User: At the heart of this site is an aspartate on an acidic helix, met by a tyrosine and two arginines from an antibody Fv. The target is a pyridoxamine 5'-phosphate oxidase family protein from Natronomonas.

Target sequence: MHPKIRMSDEEREAFLERNKTLRVATNSSDGYPHNVPVGYHYRDGRVYFPSDERSKKTANIRHDDKVCCIVDEGTAGDDYETLSGVMIQGRATIYDEGEHETMTHDALMDEIFEGEVKDQERYERVDRVVIEVEPENVVAWDFSKVN

Starting Fv: VH: DVQLQESGPSLVKPSQTLSLTCSVTGDSITRNAWSWIRKFPGNRLEYMGYVLSSGSTHYNPSLKSRISITRDTSKNQYYLDLNSVTTEDTATYYCANRVLVYWGQGTLVTVSA VL: DIVLTQSPATLSVTPGNSVSLSCRASQSVRKSLHWYQQKSHESPRLLIKAAKYLQSGIPSRFSGSGSGTDFTLSINSVETEDFGMYFCQQSRRRLLTFGGGTKLEIK

Predicted starting complex, target first:
Amino acid sequence: MHPKIRMSDEEREAFLERNKTLRVATNSSDGYPHNVPVGYHYRDGRVYFPSDERSKKTANIRHDDKVCCIVDEGTAGDDYETLSGVMIQGRATIYDEGEHETMTHDALMDEIFEGEVKDQERYERVDRVVIEVEPENVVAWDFSKVN
Amino acid sequence: DVQLQESGPSLVKPSQTLSLTCSVTGDSITRNAWSWIRKFPGNRLEYMGYVLSSGSTHYNPSLKSRISITRDTSKNQYYLDLNSVTTEDTATYYCANRVLVYWGQGTLVTVSA
Amino acid sequence: DIVLTQSPATLSVTPGNSVSLSCRASQSVRKSLHWYQQKSHESPRLLIKAAKYLQSGIPSRFSGSGSGTDFTLSINSVETEDFGMYFCQQSRRRLLTFGGGTKLEIK
């Protein structure tokens, strides 16, 4: 990555904290990558996202805990100087909805939806987990840094 | 090692605003969600409300819009304002994180003429 | 909206005996039920999170069980430092609520 477009640590942390959607790639047993958008919260250098216990991404993580996450801003049809993103490769841990000491599923949903979650009773009938990603390799870029 | 400490007046007159401060050390106020809880005489605990890391707030409906929770990120503090208090607001007030793992020591506030 | 009912209100026990404290929810809270101890002039102390997860530093004589609407905190071989108030608390809804408490006292 060109040094001019590299985010500083402070810029990377701010970028991850202000965004709410991430794409998580997980390893399927059939050899295809599985890649889906999730709501997420970033805290203490870790990524957290909720999941249905029975979802494909949860099953994939049980099989192979290596994941790749990306958060990005900008649109390819716009000026490329508006493009920025952070890629995180790391290991995922699955917690029951109340198992994690400080990031319960309820607390995570509050952070992602910023207060009001309407019709909460309806979606709360499914089995839910919290997925924590510990980063191992992080790449962060911001094309606005070019002249 | 997150630590929380309440401060403010111990005596407030009816109809006034009860204002409390929670000072947080060991964490940035903007990186977590923070709450206020009170314990009435007779050991009843009431969750009053909280502020998310984003600054968004949620309040107990029983407080009928009398409550406000705000932050000052430069001081790493968050605040409780409870308007139009009555003697029934006499309680020990606690600050705590949203999931109630870390608590302050509590401060008794008496509402009396 | 979720009402937690703790029973009994007071439980007298001789040190060395075992006890169970009950918490019943007015509607399902799944696993989102937590137990606190509060001694006189102290802040509440989290004992059990999510029905069954014993917190760091809490003695192993404490355990929790249940899901849905019925929950139990068990203390095996009560010690003198265990006397005090015990509260359950739910986090299934954004508005957190507490039970009315059980006072554990020496018989």

How should I read the trials?

Advisor: All structures and changes in binding are computed, not measured. Numbering is sequential along each chain, so that aspartate is target D110. Each trial is compared with the baseline, the best design so far.

User: The first trial is light-chain Y53→H. This CDR-L2 tyrosine hydrogen-bonds to target D96 and rests against E99. What happens?

Advisor: Predicted affinity is essentially unchanged, so the baseline stays. Histidine keeps the E99 contact but loses the hydrogen bond, which suggests that bond is dispensable.

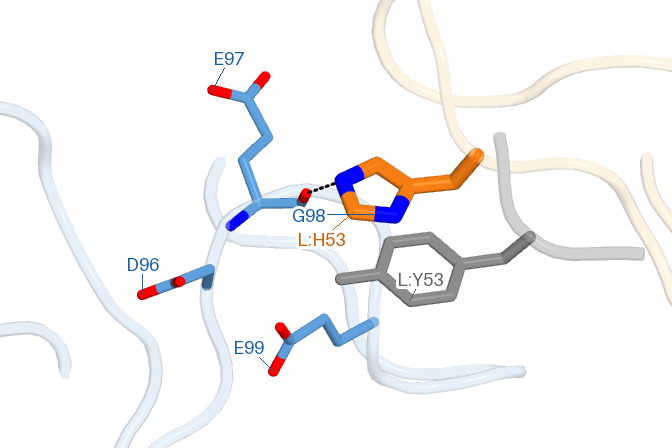
Light-chain Y53→H near target D96 and E99, with the old side chain gray, the new one orange and target residues blue. The close-ups each come from a single predicted structure, whose polar contacts are dashed; the text counts only contacts that most of the models share.

User: What about heavy-chain V99→S, where the CDR-H3 valine sits against target T102?

Advisor: It is a far poorer predicted binder and is dropped. No reliable bound structure emerges, but a small polar serine may be unable to replace valine's nonpolar contact.

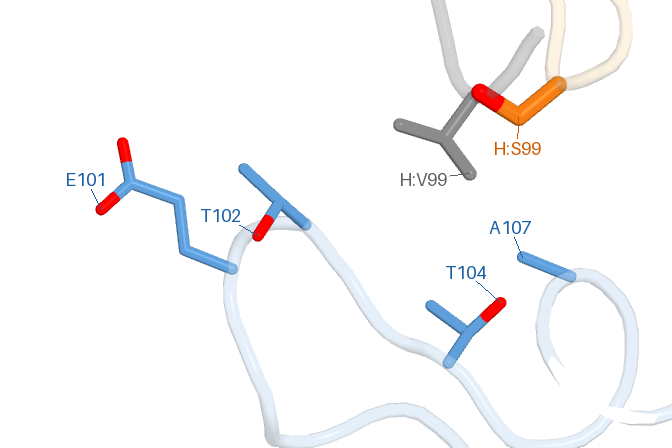
Heavy-chain V99→S near target T102 and T104.

User: Next is heavy-chain A33→R/light-chain K49→Y. The CDR-H1 alanine grazes target E111, while the framework lysine lies against E101 and hydrogen-bonds to the backbone of H100 and E101.

Advisor: The pair underperforms badly in silico and is discarded. The complex cannot be modelled with confidence. Crowding by arginine or loss of the lysine's bonds could be responsible, and neither substitution is tested alone.

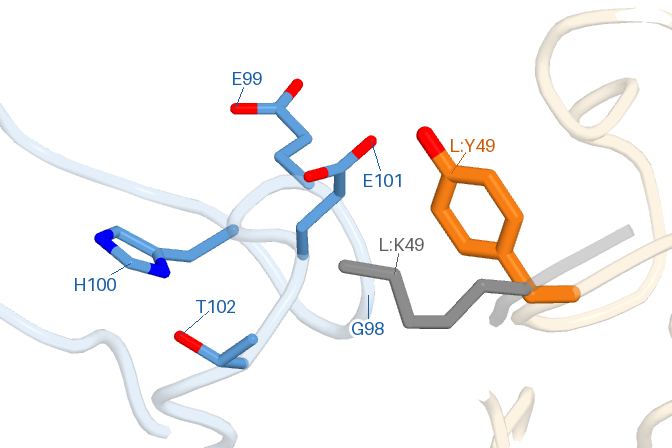
Light-chain K49→Y beside the target stretch from G98 to T102.

User: Heavy-chain S53, in CDR-H2, hydrogen-bonds to target E111 through both side chain and backbone. How does S53→Y fare?

Advisor: Predicted affinity falls sharply, and serine stays. There is no trustworthy model to inspect, though the ring is plausibly too large to put its hydroxyl where serine's sits.

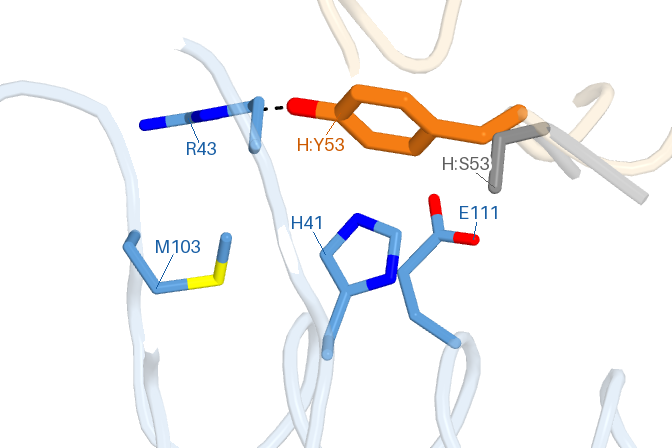
Heavy-chain S53→Y near target H41, R43 and E111.

User: And heavy-chain V101→K? That CDR-H3 valine only brushes target E101.

Advisor: Predicted affinity holds about level, so it is not adopted. Lysine forms a salt bridge with E101, but the bridges from light-chain K31 to target D96 and light-chain R94 to target D110 disappear, perhaps cancelling the gain.

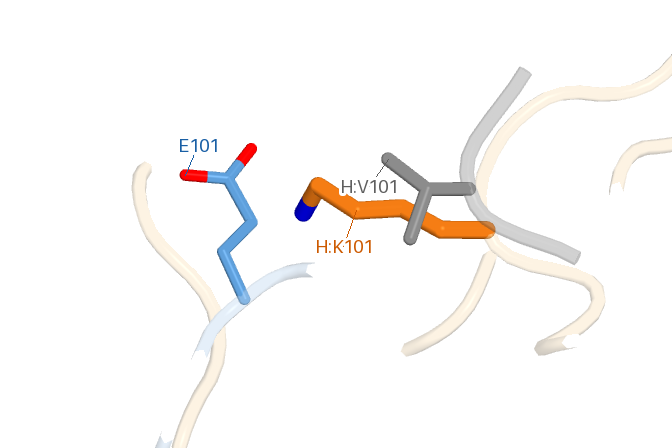
Heavy-chain V101→K beside target E101.

User: Light-chain R92, in CDR-L3, leans on and salt-bridges target E124, close to the like charge of R128. What does R92→K do?

Advisor: The substitution is computed to be roughly neutral, leaving the baseline in place. Lysine still touches E124 but pairs with target E97 instead. With acids on both sides, either cation seems able to find a partner.

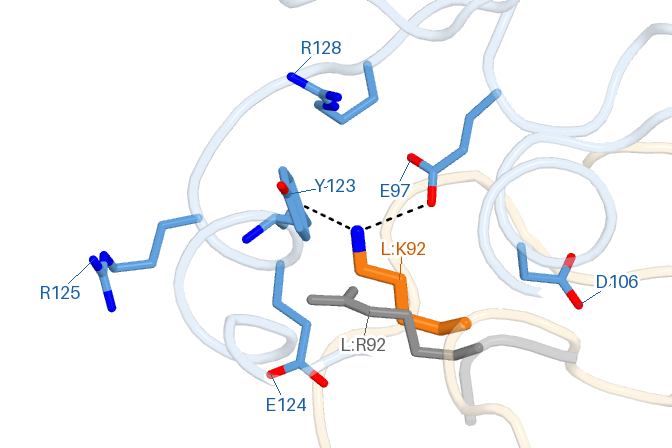
Light-chain R92→K among target E97, E124 and R128.

User: What about heavy-chain S53→T, at the serine bonded to target E111?

Advisor: This outperforms the baseline in silico and replaces it. Threonine keeps both hydrogen bonds and adds contact with target H41, probably because its methyl fills spare room without displacing the hydroxyl. Light-chain R92 also gains a bond to the backbone of target Y123.

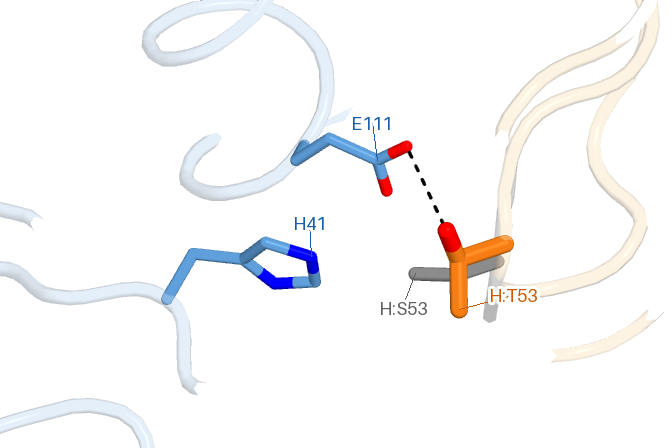
Heavy-chain S53→T with target H41 and E111.

User: Neighboring heavy-chain S54 hydrogen-bonds to target E114. How does S54→D compare?

Advisor: Predicted affinity is lower, so it is set aside. Aspartate salt-bridges target K20 but sits near the negative E114. Heavy-chain L52 and S56 lose their E114 contacts, and heavy-chain T53 loses its backbone bond to E111. Repulsion probably unsettles the loop, outweighing new backbone bonds made by light-chain R94.

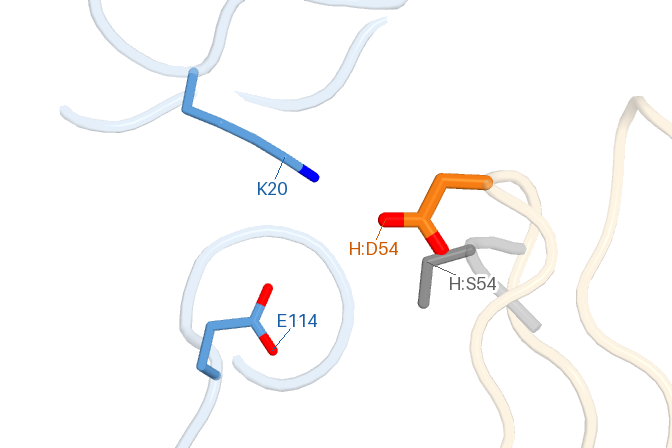
Heavy-chain S54→D between target K20 and E114.

User: And heavy-chain S54→R, replacing that same partner of E114?

Advisor: Predicted affinity rises, making this the baseline. Arginine lies along target K20 and E114 and hydrogen-bonds to the backbone of E17, N19 and E111. Reaching those carbonyls apparently outweighs the like charge of K20.

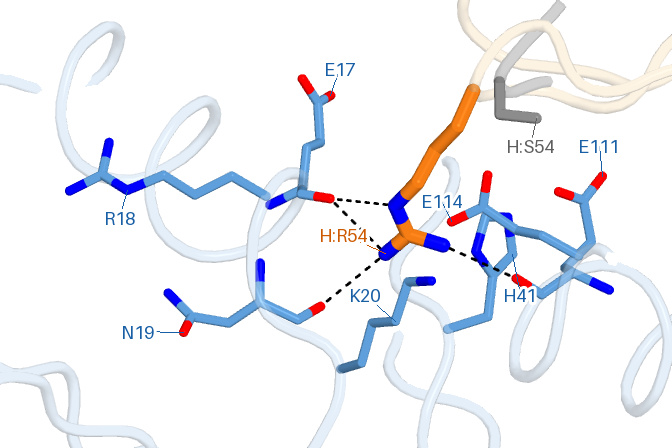
Heavy-chain S54→R with target E17, N19, K20, E111 and E114.

User: Now light-chain Y53→K/R93→K. The tyrosine rests on target E99, and the CDR-L3 arginine contacts and salt-bridges E124.

Advisor: Together they give a better predicted binder, and both are carried forward. K53 hardly reaches E99, while K93 stays against E124 without the salt bridge. Heavy-chain R98 gains contact with target D106, and light-chain R92 bonds through its backbone to target R128. The benefit may be indirect, and cannot be assigned to either substitution.

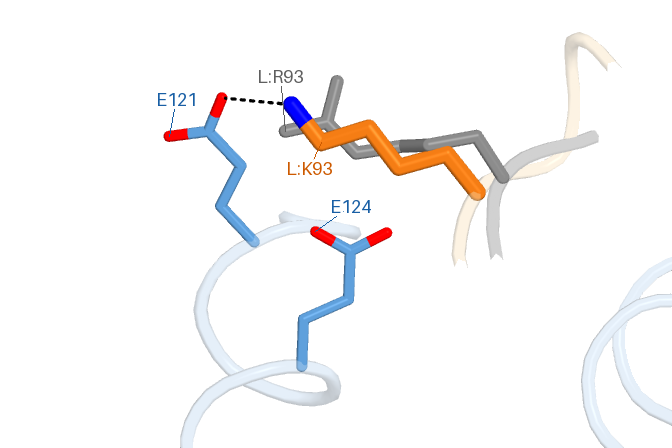
Light-chain R93→K near target E121 and E124.

User: What does heavy-chain T53→A do, given threonine's contacts with target H41 and E111?

Advisor: It is computed to be strongly unfavorable, so threonine remains. Only the backbone bond to E111 survives, and two light-chain contacts also lapse. Taken with serine and tyrosine, this suggests the position needs a hydroxyl on a compact side chain.

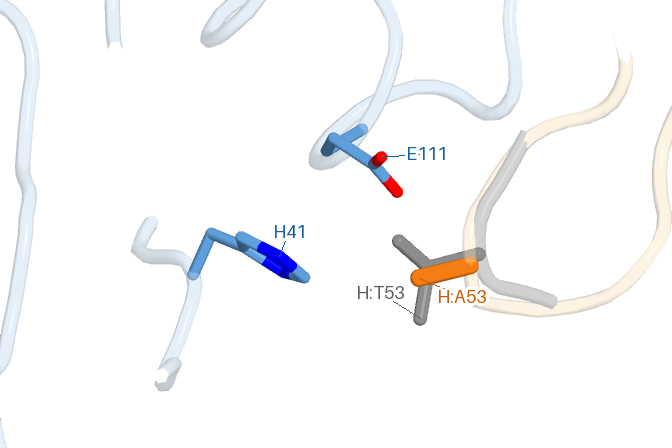
Heavy-chain T53→A with target H41 and E111.

User: Light-chain K31, in CDR-L1, salt-bridges target D96. What about K31→Y?

Advisor: Predicted affinity falls, and lysine is kept. Tyrosine finds no lasting contact with the target, so the charge pair is probably lost with nothing in return.

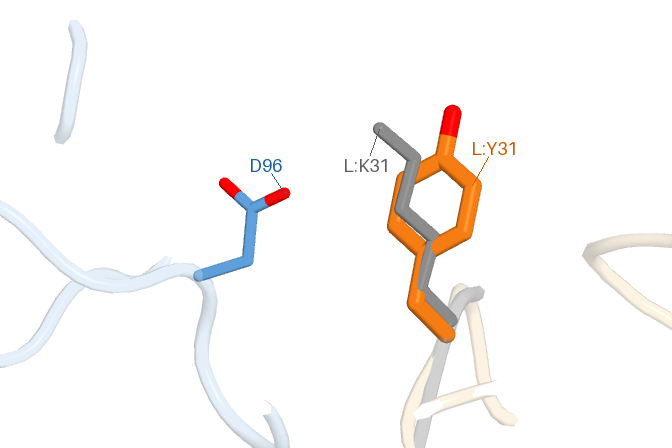
Light-chain K31→Y near target D96.

User: And light-chain K93→G, where lysine lies against target E124?

Advisor: The variant underperforms in silico and is not retained. Glycine merely skims target D106. Heavy-chain R98 loses its packing against D106, light-chain S32 against E97, and light-chain R92 against E124. A long side chain may help hold CDR-L3 in place, whereas glycine loosens it.

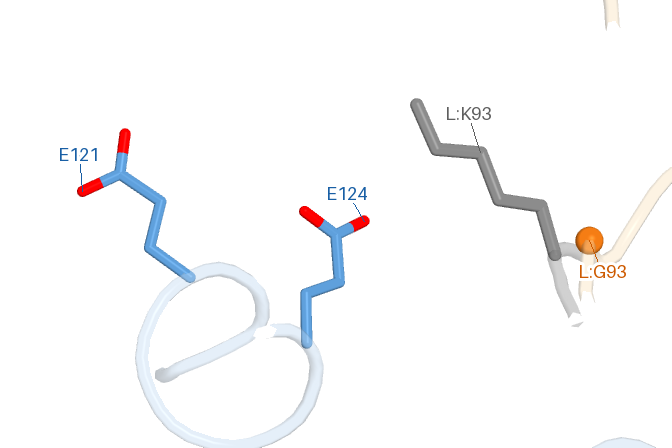
Light-chain K93→G near target E121 and E124.

User: Heavy-chain R54 bonds to the backbone of target E17, N19 and E111. How does R54→H do?

Advisor: It is a poorer predicted binder, so arginine stays. Histidine touches K20 and E114 and hydrogen-bonds to K20, but seems too short for those backbone bonds. Heavy-chain S56 also lets go of E114.

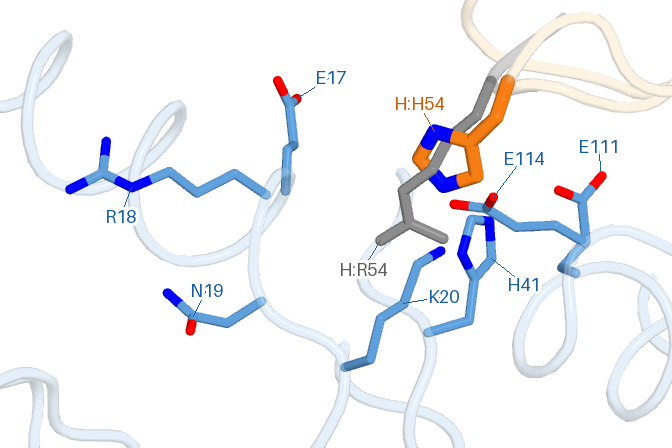
Heavy-chain R54→H with target E17, N19, K20, E111 and E114.

User: What about heavy-chain R54→S, swapping that backbone-bonding arginine for the original residue?

Advisor: Predicted affinity is lower, and the baseline stands. Serine regains its hydrogen bond to target E114 but makes none of arginine's backbone bonds, again pointing to the value of reach.

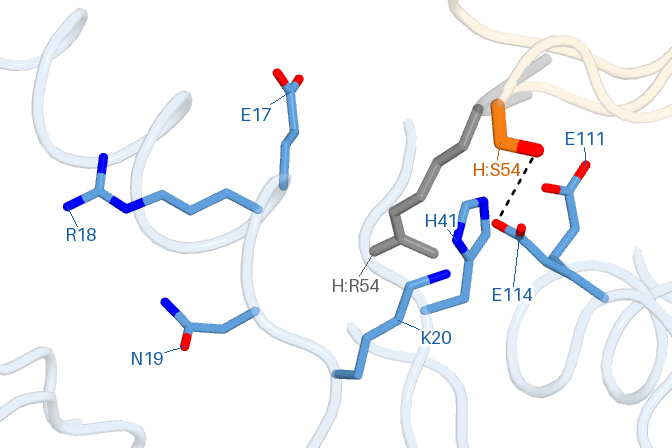
Heavy-chain R54→S with target E17, N19, K20, E111 and E114.

User: Which design is best overall?

Advisor: The one carrying heavy-chain S53→T/S54→R and light-chain Y53→K/R93→K. Its predicted affinity is far higher than the starting design's, and its interface is modelled with confidence.

Final Fv: VH: DVQLQESGPSLVKPSQTLSLTCSVTGDSITRNAWSWIRKFPGNRLEYMGYVLTRGSTHYNPSLKSRISITRDTSKNQYYLDLNSVTTEDTATYYCANRVLVYWGQGTLVTVSA VL: DIVLTQSPATLSVTPGNSVSLSCRASQSVRKSLHWYQQKSHESPRLLIKAAKKLQSGIPSRFSGSGSGTDFTLSINSVETEDFGMYFCQQSRKRLLTFGGGTKLEIK

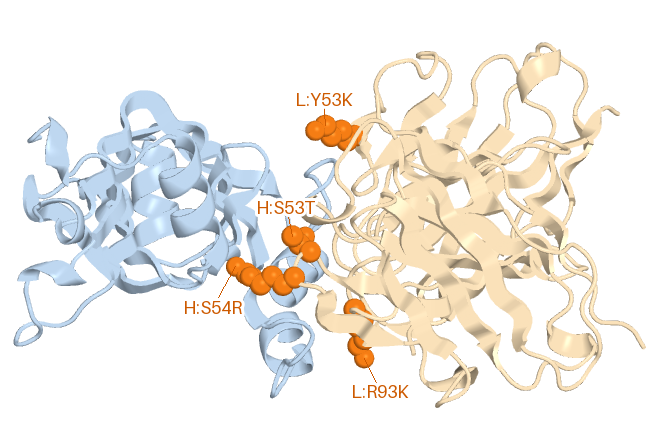
The whole final complex, with the target pale blue, the binder pale orange and side chains that differ from the start as orange spheres.

User: So what does this target want from a binder?

Advisor: The predictions favor well-placed cations against this acidic surface. Heavy-chain R98 and light-chain R94 pair with target D110, which heavy-chain Y50 also hydrogen-bonds, though these positions are not varied. Light-chain K31 pairs with target D96, and light-chain position 92 accepts arginine or lysine near E97 and E124.

They also favor a compact hydroxyl, preferably threonine, at heavy-chain 53, arginine at heavy-chain 54 to reach the target backbone, valine at heavy-chain 99 against T102, and a long side chain at light-chain 93.

They disfavor a ring or a missing hydroxyl at heavy-chain 53, an acid or shorter residue at heavy-chain 54, serine at heavy-chain 99, tyrosine at light-chain 31, glycine at light-chain 93, and the pair heavy-chain A33→R/light-chain K49→Y. Extra positive charge alone is not always enough: lysine at heavy-chain 101 adds a salt bridge with no predicted gain.